Minibinder edits against thymidylate kinase

The target is thymidylate kinase from Alphaproteobacteria.

Target sequence: MKKFITFEGGEGSGKTTQCKLLSNSLLKINEENMLTREPGGTVFSEKIRKILVNNSQLDLTVDSEILLIYAARHDHLKKVIIPSLRKKTVICDRFIHSTFAYQSSSKNFLTKLKFIHKNFAFNLMPDITIYLDIKPELGIERSLNHKKVETKFENKNILFHKQIRRNFINLEKKSKKIFKINGEKSEKKIHTQIVDIINSKHYFKKLLPYAL

Starting binder sequence: MLSDEEDRDFLGLKIALQIILKHGDHAGDPEAEREVERMIRRYRPINPEAVDLAERIIEALRQ

Predicted complex (target, then binder):
């Protein structure tokens, strides 16, 4: 199977831009690739994404969120990611490590997640994960400029986003496959670091050039 | 090894997810909807909490 590369990080961390830049670097050496995201990537998964985005009105338990995420993830893996990995590299904006970071308050979470991932996600893990680390305050600011959201409500969420960041940092400390990059640097510098990290793994027959 | 309580909890999650996924495979297809109904009838006596959770999620997906 080809390489499965995932991007992680909080809101406003630049994952979409960096996924596109990496895709462009791969194309420059004729390495076919697919960009995708989670939750989403199929008709069914996109419906689930809408429910999860609007969850403030539905009062979902963490376990309900996990079930929705894994319904979306199963469908996306079965129909899109796994078939694509037979022929091309897949770059996915969020995957299992987002679930570790955002849903870890569930009782018996680690054992529960391992069970569900084995049974409904084909036990698939990324070959490499890029974690774009930014201060939550900056990420919220970037998100507000995009949507003009009431800042008072975003400030009430700051402690949650600080905990999400802590969860991602803890994951990176425990894994040789997660690489933390300072997402507060320029797009070019972040992209250069990502390409250098991926080239150091020798995944491809040619070294990836920079796209910028 | 999972405890007996953990086994029951995890089997409940599996049941709920299987029902949700059956709904999602062929939403609007009468055969898939009948299979969802059969799964609900089969599992409600065994794990009513899992079935209730699946039903709540399916209702949200229909809206």
């Amino acid at each position: 199977m080809k390489k499965f590369i995932t991007f992680e990080g909080g809101e406003g961390s630049g994952k979409t831009t960096q996924c596109k830049l990496l895709s462009n670097s791969l194309l420059k050496i004729n390495e076919e690739n697919m960009l995708t995201r989670e939750p989403g990537g199929t008709v069914f998964s996109e419906k689930i994404r809408k429910i999860l985005v609007n969850n403030s009105q539905l009062d979902l338990t963490v376990d309900s969120e996990i079930l929705l995420i894994y319904a979306a993830r199963h469908d996306h893996l079965k129909k899109v990611i796994i078939p694509s990995l037979r022929k091309k590299t897949v770059i996915c904006d969020r995957f299992i490590h987002s679930t570790f970071a955002y849903q870890s308050s569930s009782k018996n979470f680690l054992t529960k997640l391992k069970f569900i991932h084995k049974n409904f996600a084909f036990n698939l893990m990324p070959d490499i994960t890029i974690y774009l680390d930014i201060k939550p305050e900056l990420g919220i600011e970037r998100s507000l400029n995009h949507k003009k959201v009431e800042t008072k409500f975003e400030n009430k969420n700051i402690l949650f986003h600080k905990q999400i960041r802590r969860n991602f940092i803890n994951l990176e400390k425990k894994s040789k496959k997660i690489f933390k990059i300072n997402g507060e640097k320029s797009e070019k510098k972040i992209h250069t670091q990502i390409v250098d990290i991926i080239n150091s793994k020798h995944y491809f027959k040619k070294l990836l050039p920079y796209a910028l | 090894m999972l405890s007996d309580e953990e086994d029951r909890d995890f089997l409940g999650l599996k049941i709920a997810l299987q029902i949700i996924l059956k709904h999602g495979d062929h939403a609007g297809d009468p055969e898939a909807e009948r299979e969802v109904e059969r799964m609900i009838r089969r599992y409600r006596p065994i794990n009513p909490e899992a079935v209730d959770l699946a039903e709540r999620i399916i209702e949200a997906l229909r809206q």

All structures and binding outcomes here are a computer model's predictions, not measurements.

Problem: The starting binder is the first parent, and its Leu21, in helix 1, rests against target Ala71, His74 and Phe120. What is the expected binding outcome of L21S?

Solution: Binding is predicted to diminish, so the parent stays. The model cannot place the mutant reliably. Small, polar serine probably leaves this largely nonpolar patch uncovered.

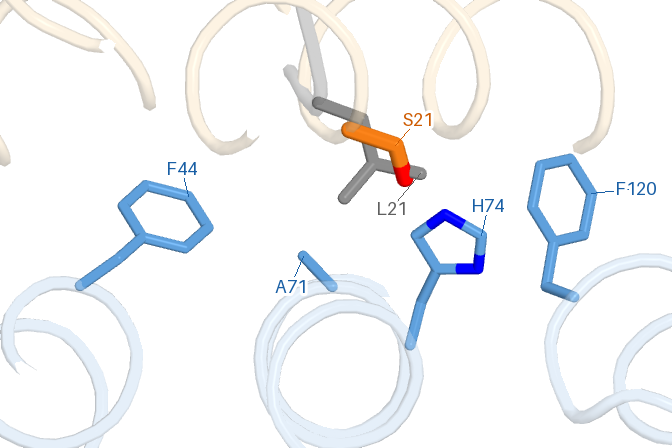
L21S near target Ala71, His74 and Phe120, with the old side chain gray, the new one orange and target residues blue. Here and below, any dashes link polar atoms that lie close in one sampled model; the description keeps to bonds found in a majority of the models.

Problem: Binder Ile20 grazes target Phe44 and Ala71, while binder Ile57, in helix 3, meets target Leu67 and Leu68. Would I20Y+I57V tighten or loosen the grip?

Solution: Loosen it greatly, the model predicts, and no dependable pose emerges. Tyrosine may crowd the interface or valine may leave a gap, but their effects cannot be separated.

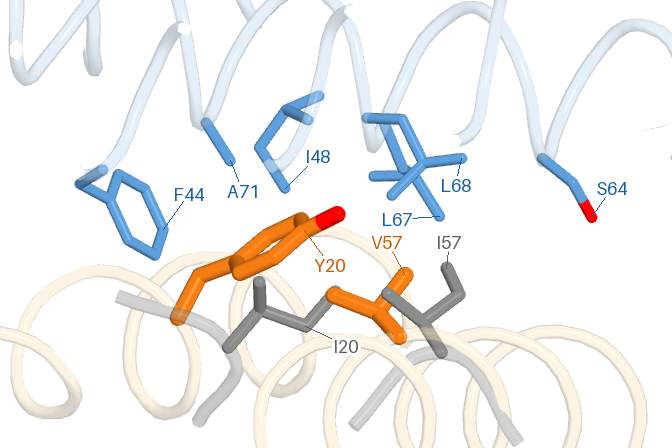
I20Y+I57V with target Phe44, Leu67, Leu68 and Ala71.

Problem: Binder Glu5 brushes target Lys107, and binder Leu21 covers target Ala71, His74 and Phe120. What does E5D+L21V do to affinity?

Solution: Predicted affinity is about unchanged, and neither edit is kept. Asp5 has no lasting contact and Val21 retains only target His74. A new salt bridge from binder Asp25 to target Lys78 may offset the lost packing.

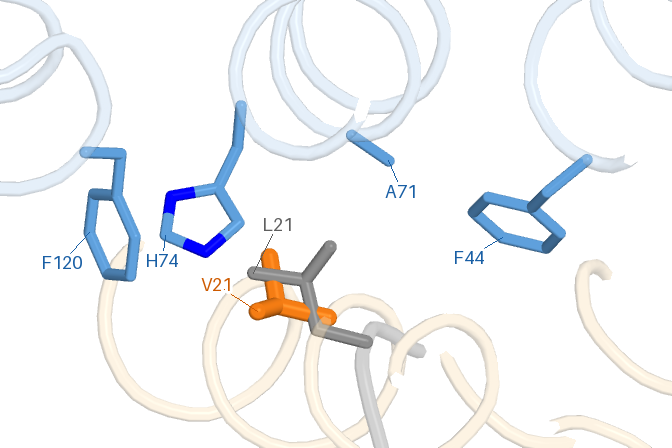
L21V with target Ala71, His74 and Phe120.

Problem: Binder Phe10, in helix 1, lies against target Thr111, Lys112 and Phe115. How is F10L expected to affect binding?

Solution: Predicted binding improves greatly, and this mutant becomes the parent. Leu10 keeps the same partners, and binder Leu17 gains target Ile116. Removing the bulky ring may let the helix settle more snugly.

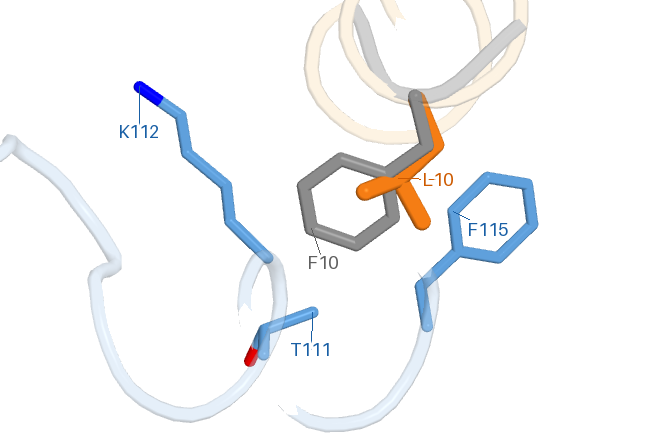
F10L with target Thr111, Lys112 and Phe115.

Problem: Binder Leu10 contacts target Thr111, Lys112 and Phe115, while binder Ala60, in helix 3, skims target Ile51 and Leu58. Would L10P+A60Q tighten or loosen the grip?

Solution: The modelled grip loosens. Pro10 keeps only target Phe115, although Gln60 reaches target Leu58 and binder Leu13 gains target Ile116. Proline often distorts helices, making it a plausible but unproven cause.

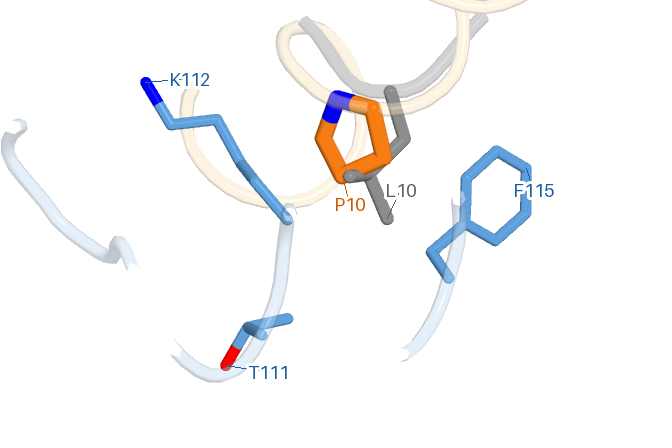
L10P with target Thr111, Lys112 and Phe115.

Problem: Binder Leu10 sits against target Thr111, Lys112 and Phe115, whereas binder Ala27, in a loop, has no regular partner. What does L10K+A27L do to affinity?

Solution: It raises predicted affinity, and both edits pass into the parent. Lys10 holds only target Phe115, Leu27 meets target Phe44, and binder Leu61 gains target Lys47. The added nonpolar loop contact may help, though neither edit is tested alone.

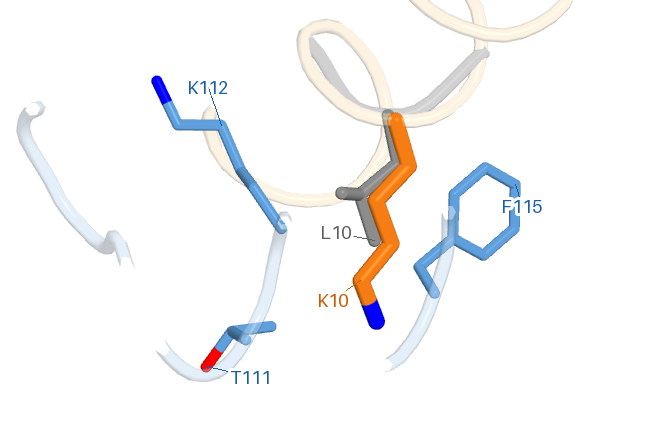
L10K with target Thr111, Lys112 and Phe115.

Problem: Binder Leu13, in helix 1, touches target Leu67 and Lys112. What is the expected binding outcome of L13T?

Solution: Binding is predicted to stay much the same, so the parent keeps leucine. Thr13 contacts target Leu67 and Ile116, while binder Leu17 loses Ile116. Binder Asp9 forms a salt bridge with target Lys112, perhaps compensating for the shorter side chain.

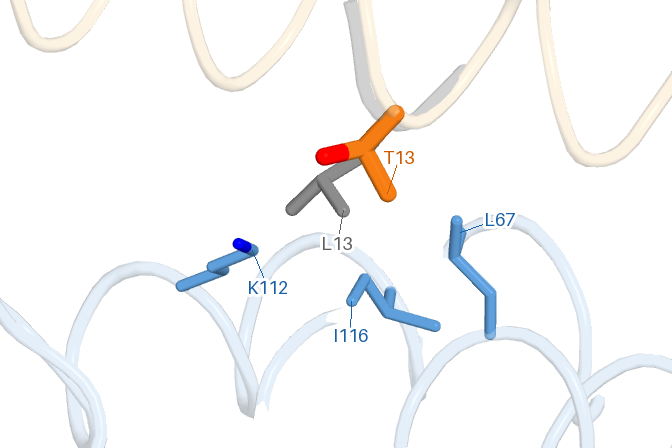
L13T with target Leu67, Lys112 and Ile116.

Problem: Binder Gly24, in helix 1, lightly touches target Phe44 and Lys79. Would G24L tighten or loosen the grip?

Solution: The predicted grip loosens sharply. Leu24 meets target Phe44, but despite gains elsewhere, binder Leu61 loses that residue and binder Leu17 loses target Leu67 and Ile116. The added bulk probably shifts the binder out of its seat.

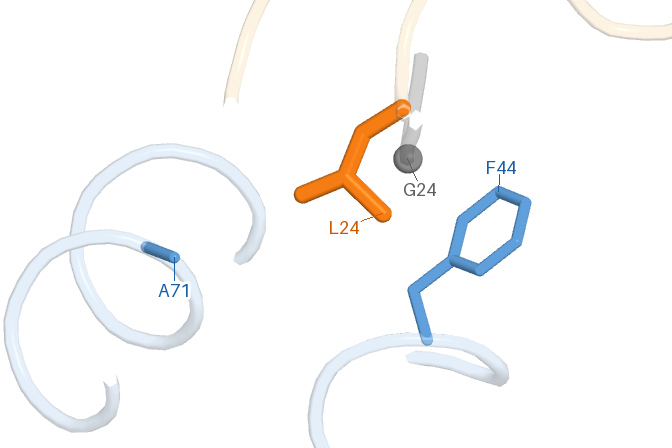
G24L with target Phe44 and Ala71.

Problem: Binder Gly24 lies just within reach of target Phe44 and Lys79, and binder Leu27 leans on the same Phe44. What does G24W+L27W do to affinity?

Solution: It greatly lowers computed affinity. Trp24 touches target Phe44, Trp27 finds no stable partner, and binder Leu17 loses target Leu67. New contacts with target Thr111 and Lys112 do not compensate. Crowding at position 24 would fit G24L, though Trp27 may contribute.

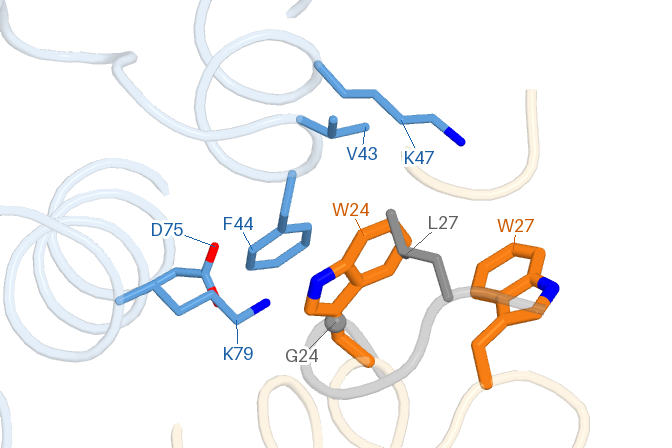
G24W+L27W with target Phe44, Lys47 and Lys79.

Problem: Binder Leu17, in helix 1, nestles among target Leu67, Tyr70, Ala71, Ile116 and Phe120, and binder Leu21 meets target Ala71, His74 and Phe120. How is L17K+L21Q expected to affect binding?

Solution: Predicted binding is far weaker, with no trustworthy placement. Burying charged and polar groups in this greasy patch is probably costly, though each edit's share is unknown.

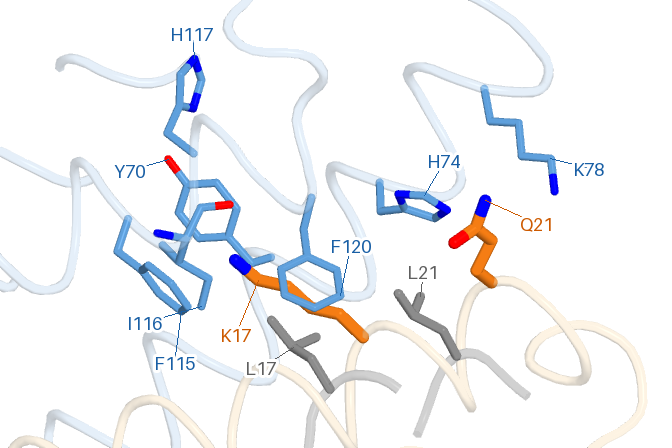
L17K+L21Q laid onto the parent's pose, with target Tyr70, His74, Ile116 and Phe120.

Problem: Binder Leu61, in helix 3, contacts target Phe44, Lys47, Ile48 and Ile51, and its backbone hydrogen-bonds to that lysine. Would L61S tighten or loosen the grip?

Solution: Loosen it severely, according to the model, which finds no convincing pose. Serine has the same backbone groups, so the likely loss is leucine's hydrophobic anchoring.

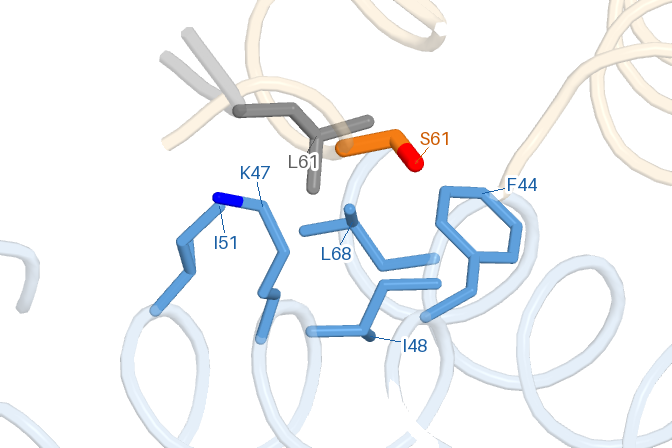
L61S laid onto the parent's pose, with target Phe44, Lys47, Ile48 and Ile51.

Problem: Binder Ile57 rests on target Leu67 and Leu68. What does I57W do to affinity?

Solution: Predicted affinity falls steeply, and the pose becomes uncertain. Tryptophan is hydrophobic too, but probably too large for this space.

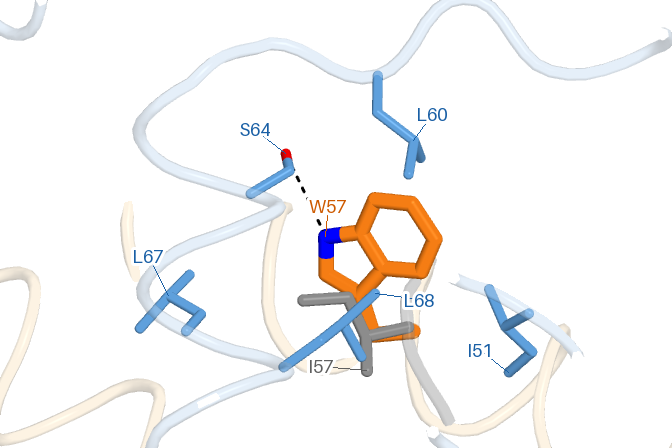
I57W with target Ile51, Ser64, Leu67 and Leu68.

Problem: Binder Leu53, in helix 3, presses on target Leu67. What is the expected binding outcome of L53T?

Solution: Binding is predicted to improve, making this mutant the parent. Thr53 only grazes target Ser64 and Leu67, and binder Glu6 loses target Asn108. The contacts do not explain the gain.

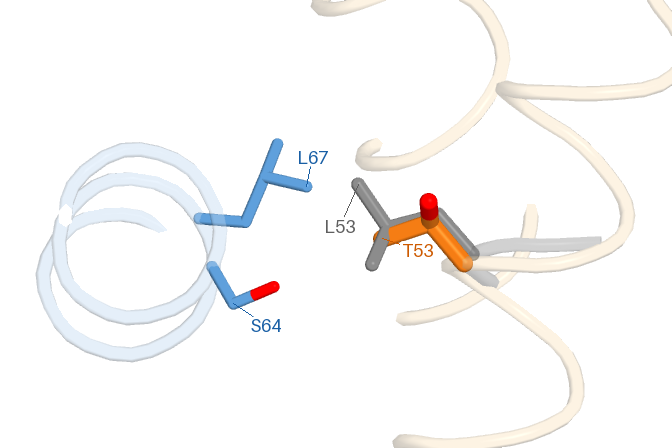
L53T with target Ser64 and Leu67.

Problem: Binder Asp9, in helix 1, brushes target Asn108 and Lys112, and binder Lys10 contacts target Phe115. Would D9E+K10L tighten or loosen the grip?

Solution: Neither, the model suggests, so the parent stays. Glu9 makes the same light contacts, and Leu10 touches target Lys112 and Phe115. Leucine and lysine may serve similarly here, since both offer the ring an aliphatic surface.

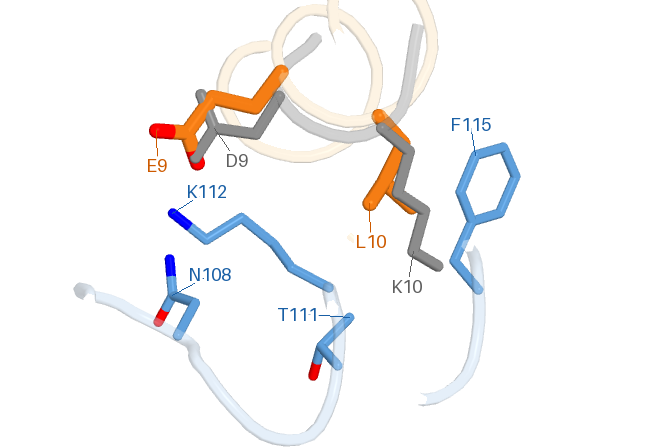
D9E+K10L with target Asn108, Lys112 and Phe115.

Problem: Binder Ile20, in helix 1, makes only glancing contact with target Phe44, Leu67 and Ala71. What does I20D do to affinity?

Solution: It lowers predicted affinity drastically, leaving no reliable pose. Even with little direct contact, these nonpolar surroundings would probably strip water from aspartate without offering its charge a partner.

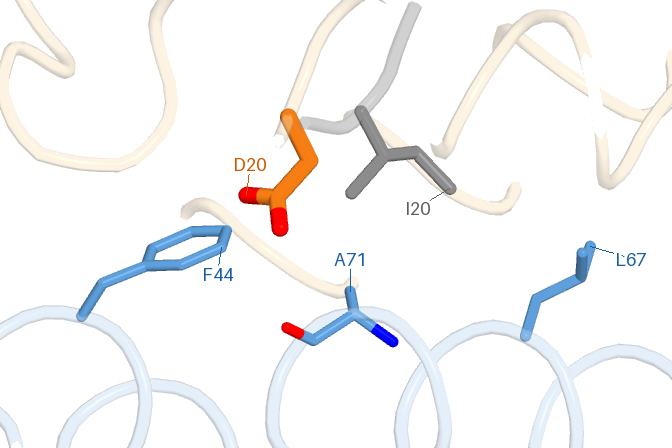
I20D laid onto the parent's pose, with target Phe44, Leu67 and Ala71.

Problem: Binder Asn47 sits in a loop with no persistent target contact. How is N47Y expected to affect binding?

Solution: Predicted binding is about unchanged, and the edit is not kept. Tyr47 also lacks a partner, although binder Lys10 gains target Thr111. The edited position probably lies too far away to matter.

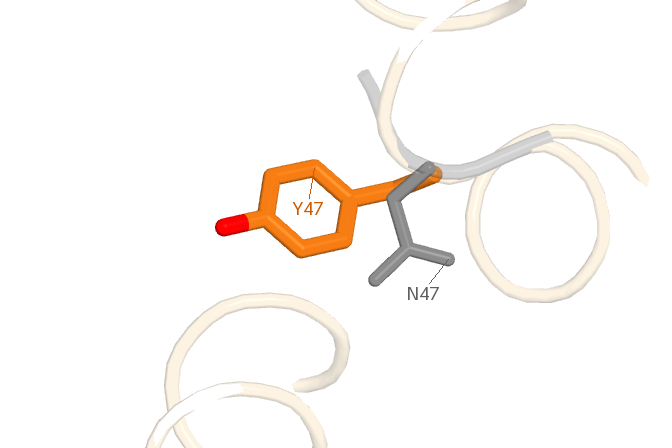
N47Y, with no target residue close enough to draw.

The best design overall is the L53T mutant, which differs from the start by F10K+A27L+L53T. It is predicted to bind far better than the start, through a confidently modelled interface.

Final binder sequence: MLSDEEDRDKLGLKIALQIILKHGDHLGDPEAEREVERMIRRYRPINPEAVDTAERIIEALRQ

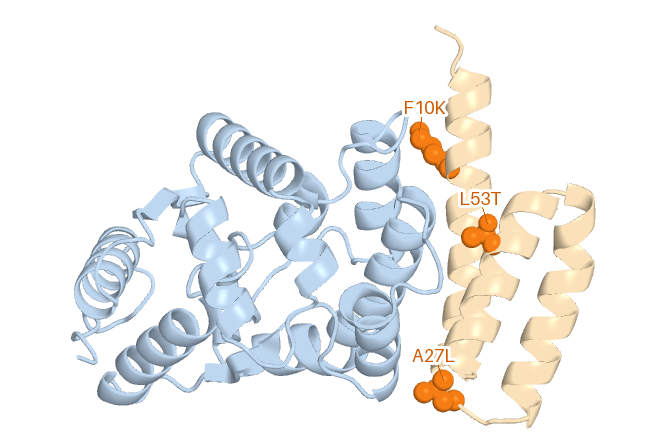
The final complex, with the target pale blue, the binder pale orange and side chains that differ from the start as orange spheres.

The predictions favor medium-sized hydrophobic side chains at the heart of the interface. On binder helix 1, Leu17 and Leu21 cover target Tyr70, Ala71, His74, Ile116 and Phe120, with binder Lys14 and Gln18 also meeting that phenylalanine. On binder helix 3, Ile57 covers target Leu67 and Leu68, and binder Leu61 anchors against target Phe44, Lys47, Ile48 and Ile51. Binder Leu27 extends this patch from the loop.

Elsewhere on the binder, the predictions favor leucine or probably lysine over phenylalanine at 10, nonpolar isoleucine at 20, tiny glycine at 24 and threonine over leucine at 53. Position 13 tolerates threonine, and 47 tolerates tyrosine. They argue against polar or charged replacements at 20, 21, 61 and probably 17, against extra bulk at 24 or 57, and tentatively against proline within helix 1.